Nanobody replacements against a Providencia fimbrial protein

Target, a fimbrial protein from Providencia: MTTKKILRIVLLSYFGLTINHAYSYDVLVNITGAVKASTCDLSSNQTKNINLGDIYLSSTGLGGSVGSTSPKADWSISLKCPSNIPVIFIPKGNSYSGQSSVLALDAVDGVATGVGIETEYSMDKNNWKALTLNVRNEIINSVKSEGDIHIFMRGYYKQINEKVTPGFANASMTIDIVYQ

Starting nanobody (VHH): QVQLQESGGGLVQAGGSLRLSCAASGGTSRIKLMAWFRQAPGKAREFAAGIALGNGRTDYEDSVKGRFTISRDNAKNTMYLQMNSLKPEDTAVYYCAADRRRPGAVLDDEPLYDYWGKGTQVTVSS

The predicted pose of the binder on its target:
Amino acid sequence: MTTKKILRIVLLSYFGLTINHAYSYDVLVNITGAVKASTCDLSSNQTKNINLGDIYLSSTGLGGSVGSTSPKADWSISLKCPSNIPVIFIPKGNSYSGQSSVLALDAVDGVATGVGIETEYSMDKNNWKALTLNVRNEIINSVKSEGDIHIFMRGYYKQINEKVTPGFANASMTIDIVYQ
Amino acid sequence: QVQLQESGGGLVQAGGSLRLSCAASGGTSRIKLMAWFRQAPGKAREFAAGIALGNGRTDYEDSVKGRFTISRDNAKNTMYLQMNSLKPEDTAVYYCAADRRRPGAVLDDEPLYDYWGKGTQVTVSS
């Protein structure tokens, strides 16, 4: 039986009521987990609420070309780990069609189209890798010494279609943390 | 590179006020975020207030909302924390923290801050 600590991240953004304005949305990331033998303790909040803010479409940012991104929101996940274990993330969520790292927005009336949410991680705040949804992402091959570990995260809207339409842009994902 | 110097700490009676200052210096680095964290004796360090220097976005820990105000002087590269209606539970070492690279960061997320001051003691007597 695989021992794992489940960390769930729920992305939810709040809409401001606007008249004659583009819609903007917050992304909520909820993190949950369970502690088992030879595992890490989650020392940060189990739920992360990430606000990506109001994003206005432009030819030089989101709304320009496929692959364009919004400004990034940064957070961290903190663990207290024994030595000599791996740390693996399995981020669970609906991927956007043909884009294994891009989380699909919640399907509601008035949802934005042509964008999704990409999340990256880093161990040093300098070298960033995208999290691939629904598969194992090896964050740490083996914890070198017992103690606190900080996993840095950042999320942003990513343009996946040539045409982007404004609208609601909420999503959620759960990150399962496993140690085998 | 970036050096942070806190000042303005001291002893104050409950109900009183203090203003902390954090002067940033060193290199050519531009600072994107600044925050105050505090550590009471025997407790973990906790977020008090933060500010994103580009757009003025702020955040406050719930227990200090309405009493503390964070502000900045971009010309002097200095951040301030105005602390009003001080309570004995506000007694702590107050640390200035800064980040250069992540203007969109969650302001209360302590591991995100790369640069730290040495701290200034605030003591609120009952």

Numbering is sequential along each chain. Every structure and outcome here comes from computed models of the complex, and none is measured.

The site lies mainly on target strands, around Asp74, Trp75, Ser76, His150, Phe152 and Arg154, with Lys48, Lys72 and Lys125 in nearby loops. The starting nanobody meets it through CDR3. Binder Ala105 and Val106 lie along target Asp74, Asp109 reaches target Ser76 and Lys48, and Pro111 and Leu112 rest on the aromatic rings. Binder Arg101, Arg102 and Asp114 contact the target loop carrying Lys125 and Asn126. Each step modifies the incumbent, the best design so far.

Step 1. P111M replaces a proline that rests on target His150 and Phe152 and hydrogen-bonds through its backbone to target Lys125. The variant ranks far worse than the start and is dropped. It has no reliable pose, so the reason is only an inference: the proline ring may hold a bend in CDR3 that flexible methionine cannot.

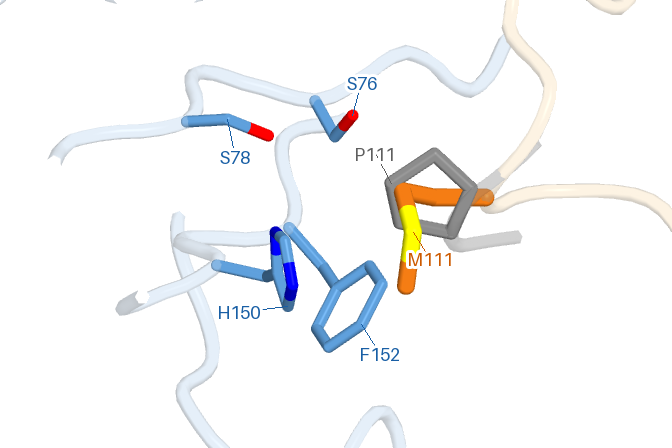
P111M beside target Ser76, Ser78, His150 and Phe152, with the old side chain gray, the new one orange and target residues blue. In every panel, a dashed line is a polar contact in that particular model; the description keeps to bonds found in a majority of the models.

Step 2. R101A removes an arginine that hydrogen-bonds to target Asn126. The predicted effect is positive, and this design becomes the incumbent. Ala101 sits against target Asp74, while binder Pro111 loses its backbone bond to target Lys125. The smaller side chain may let the loop settle closer to the strand.

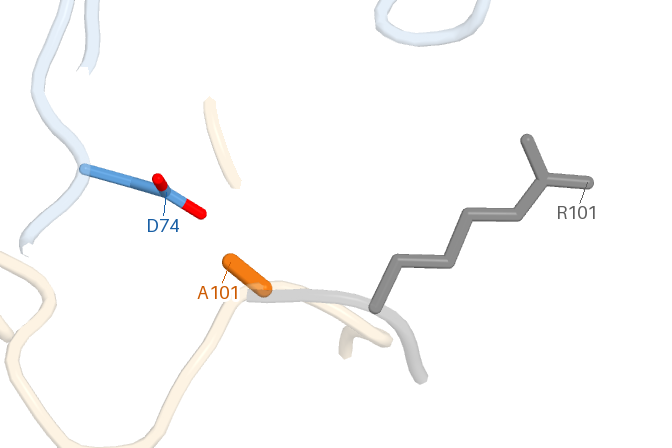
R101A beside target Asp74, with the old binder laid onto the new pose.

Step 3. R102D reverses a charge. In the incumbent, Arg102 leans on target Lys72, bonds through its backbone to target Asp74 and lies near the positive target Arg154. The variant ranks better, and R102D is carried forward with R101A. Asp102 contacts target Lys72 and Asp74. Relief of repulsion from Arg154 probably outweighs the cost of bringing two aspartates together.

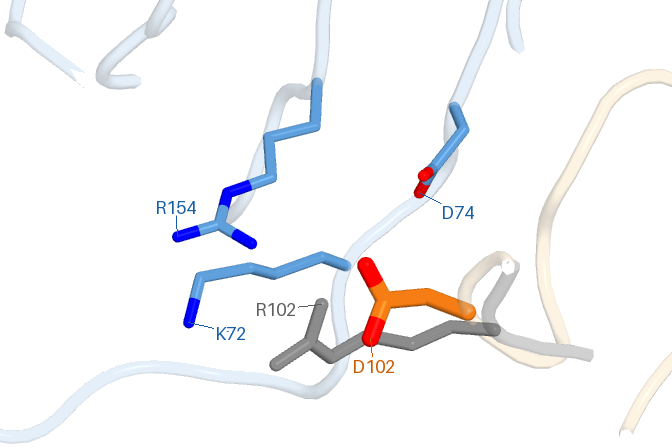
R102D with target Lys72, Asp74 and Arg154.

Step 4. I31L alters a CDR1 residue with no lasting target contact. The ranking is essentially unchanged, and the incumbent keeps Ile31. Leu31 also stays off the target, as might be expected of a conservative replacement outside the interface.

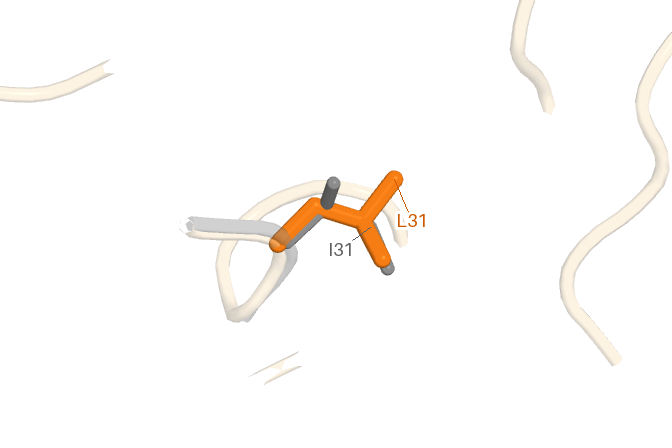
I31L, with the old binder laid onto the new pose and no target residue near enough to draw.

Step 5. D102M+E110R+P111L changes the aspartate against target Lys72 and Asp74, a glutamate without a regular target partner, and the proline on target His150. The predicted effect is strongly negative, and the incumbent stands. No dependable complex emerges. Losing the proline is a plausible cause given step 1, but it cannot be separated from the shift toward positive charge.

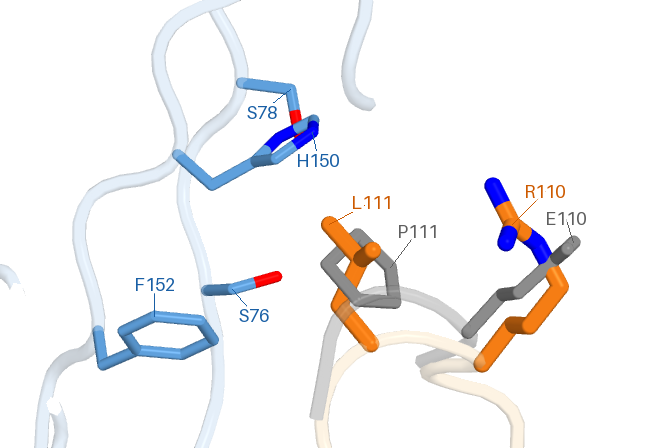
P111L and E110R with target Ser76, Ser78, His150 and Phe152.

Step 6. A101H puts a ring in place of the methyl group touching target Asp74. It ranks far worse, so Ala101 stays. His101 lies against target Lys125 instead, and binder Asp102 loses its packing on target Asp74. Together with step 2, this suggests that bulk at 101 keeps this part of the loop from seating on the strand.

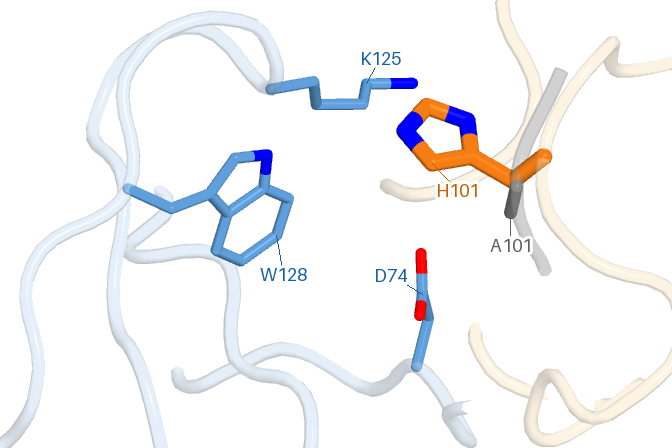
A101H with target Asp74, Lys125 and Trp128.

Step 7. D109G removes the side chain of Asp109, which forms a salt bridge with target Lys48, lies against target Trp75 and Ser76, and hydrogen-bonds to that serine's backbone and side chain. The variant ranks far below the incumbent and cannot be placed on the target with confidence. Glycine offers no substitute for the carboxylate and may also loosen the loop.

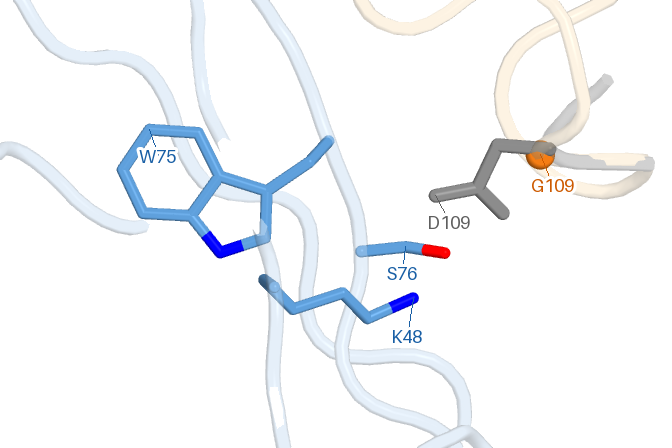
D109G with target Lys48, Trp75 and Ser76.

Step 8. D109L gives the same position, facing target Lys48, Trp75 and Ser76, a similarly branched but nonpolar side chain. The predicted effect is large and negative, and Asp109 is retained. The pose is again uncertain. Filling the space appears insufficient, presumably because leucine cannot accept the serine's hydrogen bonds.

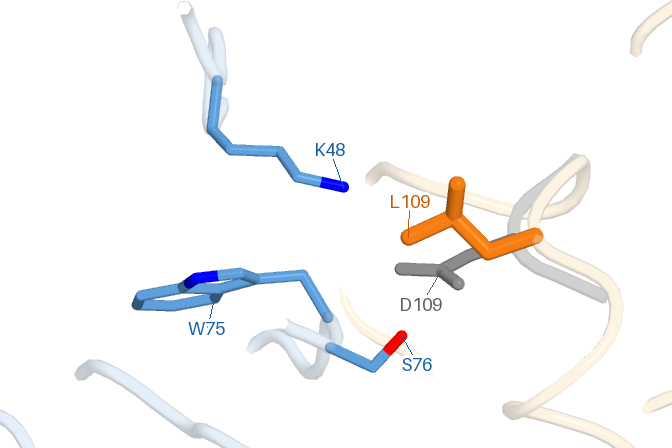
D109L laid onto the earlier design's pose, with target Lys48, Trp75 and Ser76.

Step 9. A101K+D109Y+D114W enlarges the alanine on target Asp74, the aspartate bonded to target Ser76 and Lys48, and the aspartate paired with target Lys125. This combination ranks far worse and is discarded. It yields no trustworthy pose. Removing salt bridges while adding bulk could explain that, but other replacements at 101 and 109 already fare badly alone, so the cost of D114W is unknown.

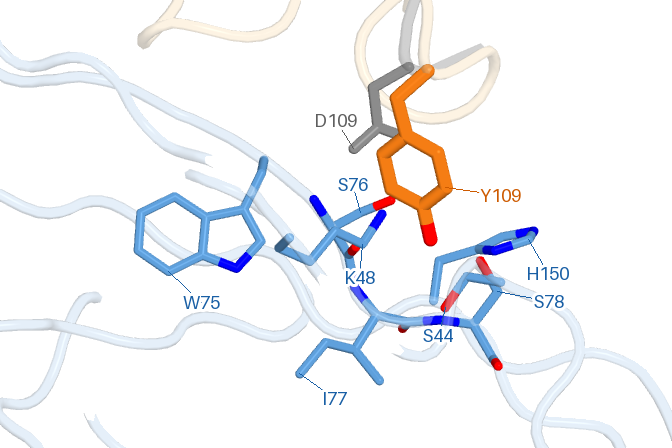
D109Y laid onto the earlier design's pose, with target residues including Lys48, Trp75, Ser76 and His150.

Step 10. P111L, now on its own, replaces the proline resting on target His150. It ranks far worse, and the proline stays. Leu111 touches target Ser76 and His150, but binder Asp109 loses its salt bridge to target Lys48 and its packing on Ser76, and binder Asp102 slips off target Asp74. As with methionine, the likely problem is a changed loop shape, whose effects here reach well beyond 111.

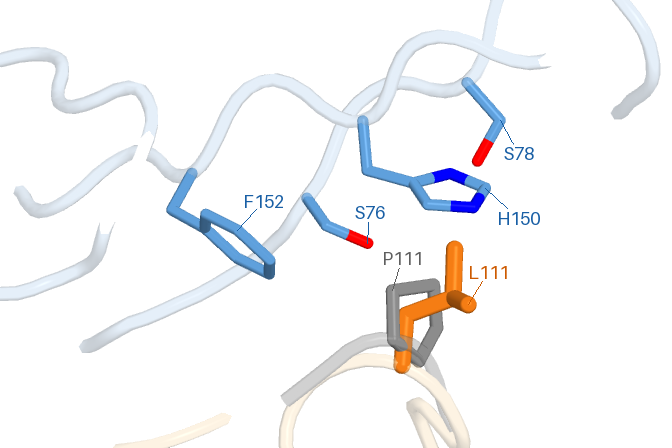
P111L with target Ser76, Ser78, His150 and Phe152.

Step 11. G104K adds a long side chain to a glycine whose backbone hydrogen-bonds to the backbone of target Lys72. The predicted effect is negative, so Gly104 remains. Lys104 reaches target Leu52, Pro71 and Ala73 and bonds to the Leu52 backbone. However, the bond to Lys72 is gone, as is the packing of binder Asp102 on target Asp74. The new contacts seem not to repay the disturbed fit along the strand.

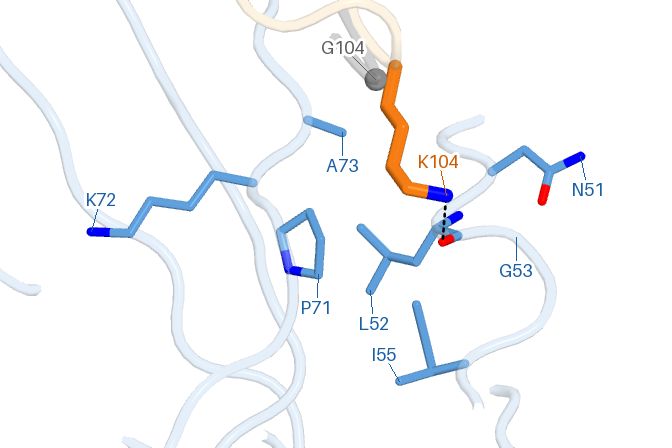
G104K with target residues including Leu52, Pro71, Lys72 and Ala73.

Step 12. A105V modestly enlarges an alanine lying on target Asp74. The variant ranks far worse and is set aside. Val105 still touches that aspartate, but binder Asp102 no longer rests on target Lys72 or Asp74. The branched side chain may act as a wedge where there is room for little more than a methyl group.

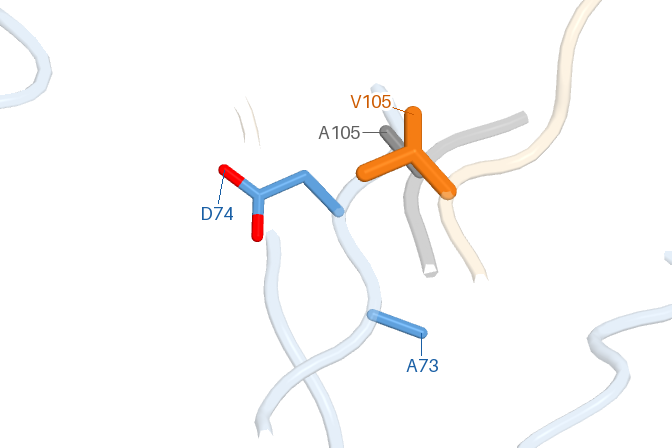
A105V with target Ala73 and Asp74.

Step 13. L112N puts an amide in place of a leucine that nestles against target Asp74, Trp75 and Phe152 and bonds through its backbone to target Lys125. The predicted effect is strongly negative, leaving the incumbent unchanged. The model settles on no clear binding arrangement. Polar asparagine is probably a poor match for the aromatic surface that leucine covers.

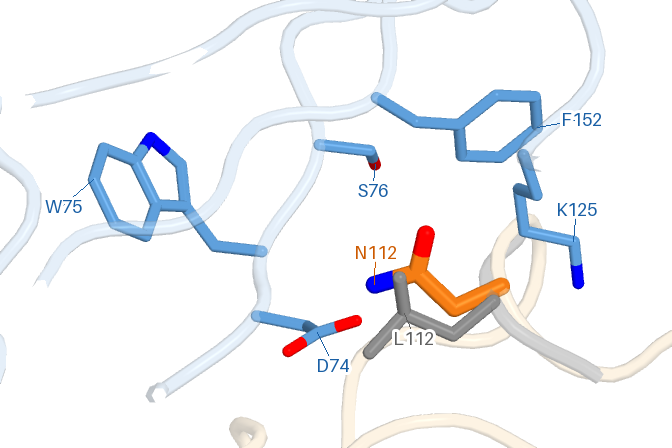
L112N laid onto the earlier design's pose, with target Asp74, Trp75, Ser76, Lys125 and Phe152.

Step 14. D109Q offers a longer, neutral polar group where the aspartate meets target Lys48, Trp75 and Ser76. It ranks far worse and is not kept. Although glutamine can form hydrogen bonds, no convincing pose results. Taken with glycine and leucine, this points to a need for aspartate's charge, its short reach, or both.

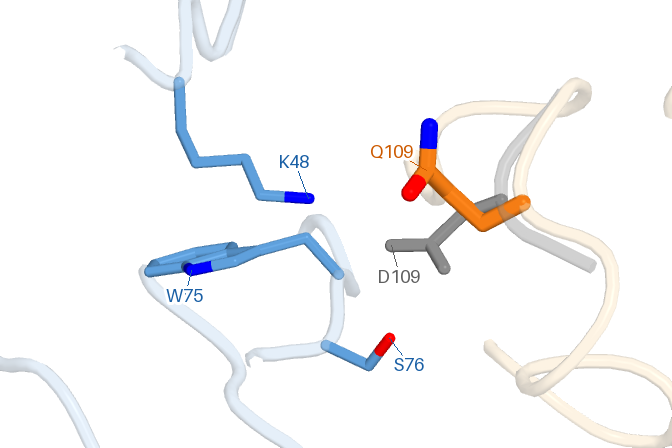
D109Q laid onto the earlier design's pose, with target Lys48, Trp75 and Ser76.

Step 15. A101H+D102M+G104V alters the alanine on target Asp74, the aspartate on target Lys72 and Asp74, and the glycine bonded to the Lys72 backbone. The design ranks far below the incumbent. His101 and Met102 make no persistent target contact, and Val104 only grazes target Asp74. Added bulk may lift this whole segment away. A101H is harmful alone, and the shares of the other replacements are unresolved.

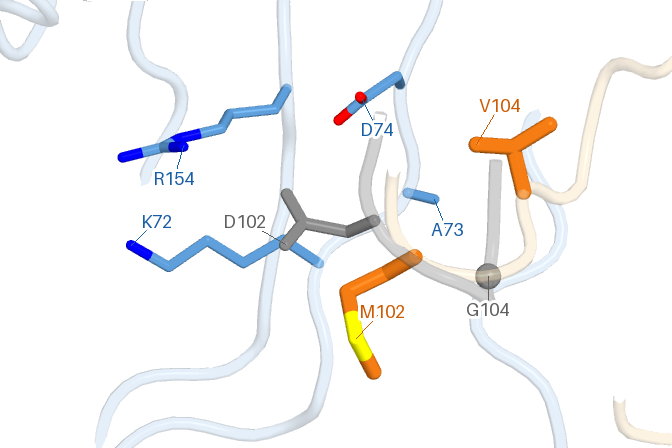
D102M and G104V with target Lys72, Ala73, Asp74 and Arg154.

Step 16. L33I+R100G+Y113R changes one CDR1 and two CDR3 residues, none in regular contact with the target. The variant ranks better, and all three replacements pass into the incumbent. Ile33 and Gly100 remain off the target, Arg113 just brushes target Lys125, and binder Asp99 loses a salt bridge to that lysine. These contacts do not explain the gain. A change in the loop's preferred shape is possible, but no single replacement can be credited.

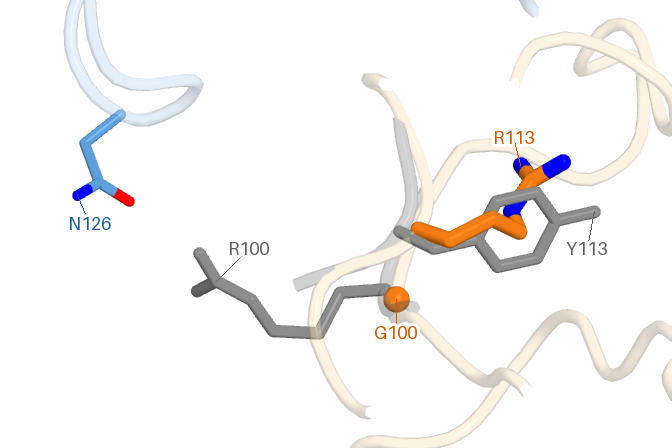
Y113R and R100G with target Asn126.

Step 17. D102Q+A105K+V106K replaces the aspartate against target Lys72 and Asp74, the alanine on target Asp74, and a valine that pairs with the Asp74 backbone and touches target Trp75. The predicted effect is heavily negative, and none is adopted. Lys105 and Lys106 keep their predecessors' contacts, with Lys106 also reaching target Ile50. Binder Pro103 gains contact with target Pro71, and binder Pro111 regains its bond to target Lys125. Yet Gln102 disengages, and binder Gly104 loses its backbone bond to target Lys72. Poorer seating and extra positive charge near target lysines may both contribute.

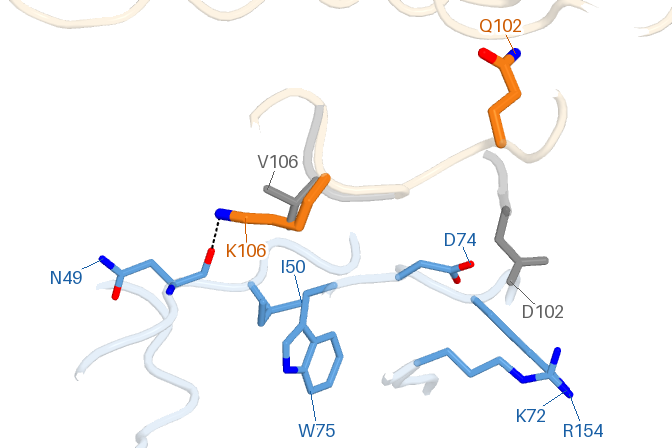
V106K and D102Q with target residues including Ile50, Lys72, Asp74, Trp75 and Arg154.

Step 18. G54N+D102M+L112F changes a CDR2 glycine with no stable target contact, the aspartate on target Lys72 and Asp74, and the leucine on target Asp74, Trp75 and Phe152. It ranks far worse, and the incumbent holds. The placement is too uncertain to read contacts from. Phenylalanine may overfill the leucine's space, and methionine removes a negative charge near target Lys72, but the effects are not isolated.

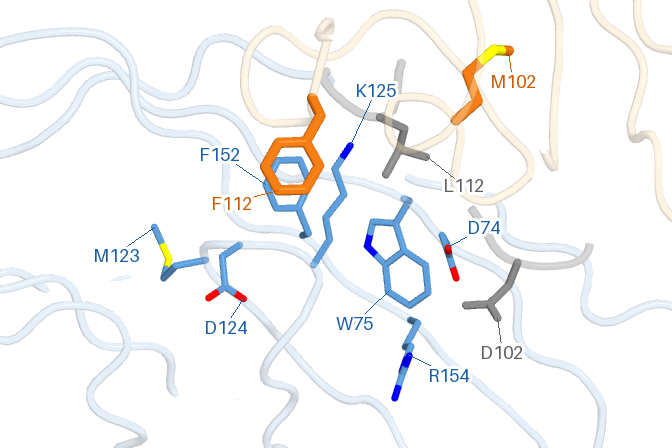
L112F and D102M laid onto the earlier design's pose, with target residues including Asp74, Trp75, Lys125, Phe152 and Arg154.

The best design overall comes from step 16 and carries L33I+R100G+R101A+R102D+Y113R. It ranks far better than the start, and its interface is predicted with confidence.

Final nanobody: QVQLQESGGGLVQAGGSLRLSCAASGGTSRIKIMAWFRQAPGKAREFAAGIALGNGRTDYEDSVKGRFTISRDNAKNTMYLQMNSLKPEDTAVYYCAADGADPGAVLDDEPLRDYWGKGTQVTVSS

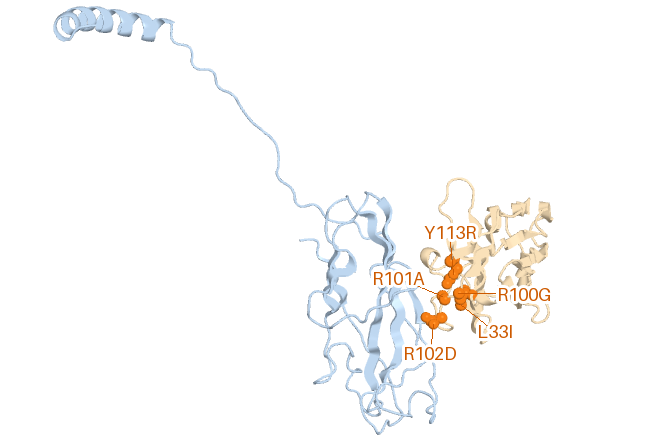
The whole final complex, with the target pale blue, the binder pale orange and side chains that differ from the start as orange spheres.

Against this target, the predictions favor a CDR3 that lies close along target Lys72 to Ser76, with binder Gly104 and Val106 bonding backbone to backbone with target Lys72 and Asp74. Small residues suit this stretch of the binder: alanine at 101 and 105, and glycine at 104. Ala101 has no steady target contact in the final model, so its value may lie in staying out of the way. At binder 102, aspartate is preferred to arginine, plausibly because of the basic target residues nearby.

Further along the binder, the predictions favor Asp109 for hydrogen bonds to target Ser76, which persist in the final model although the salt bridge to target Lys48 does not. They also favor a rigid Pro111 on target His150 and an aliphatic Leu112 against target Trp75 and Phe152. Binder Asp114 keeps its salt bridge to target Lys125, though neither it nor Val106 is tested alone. The changes to avoid are bulk at 101, 104 or 105, a neutral residue at 109, loss of the proline at 111 and a polar side chain at 112. In these models, new contacts do not make up for unseating the loop from the strand.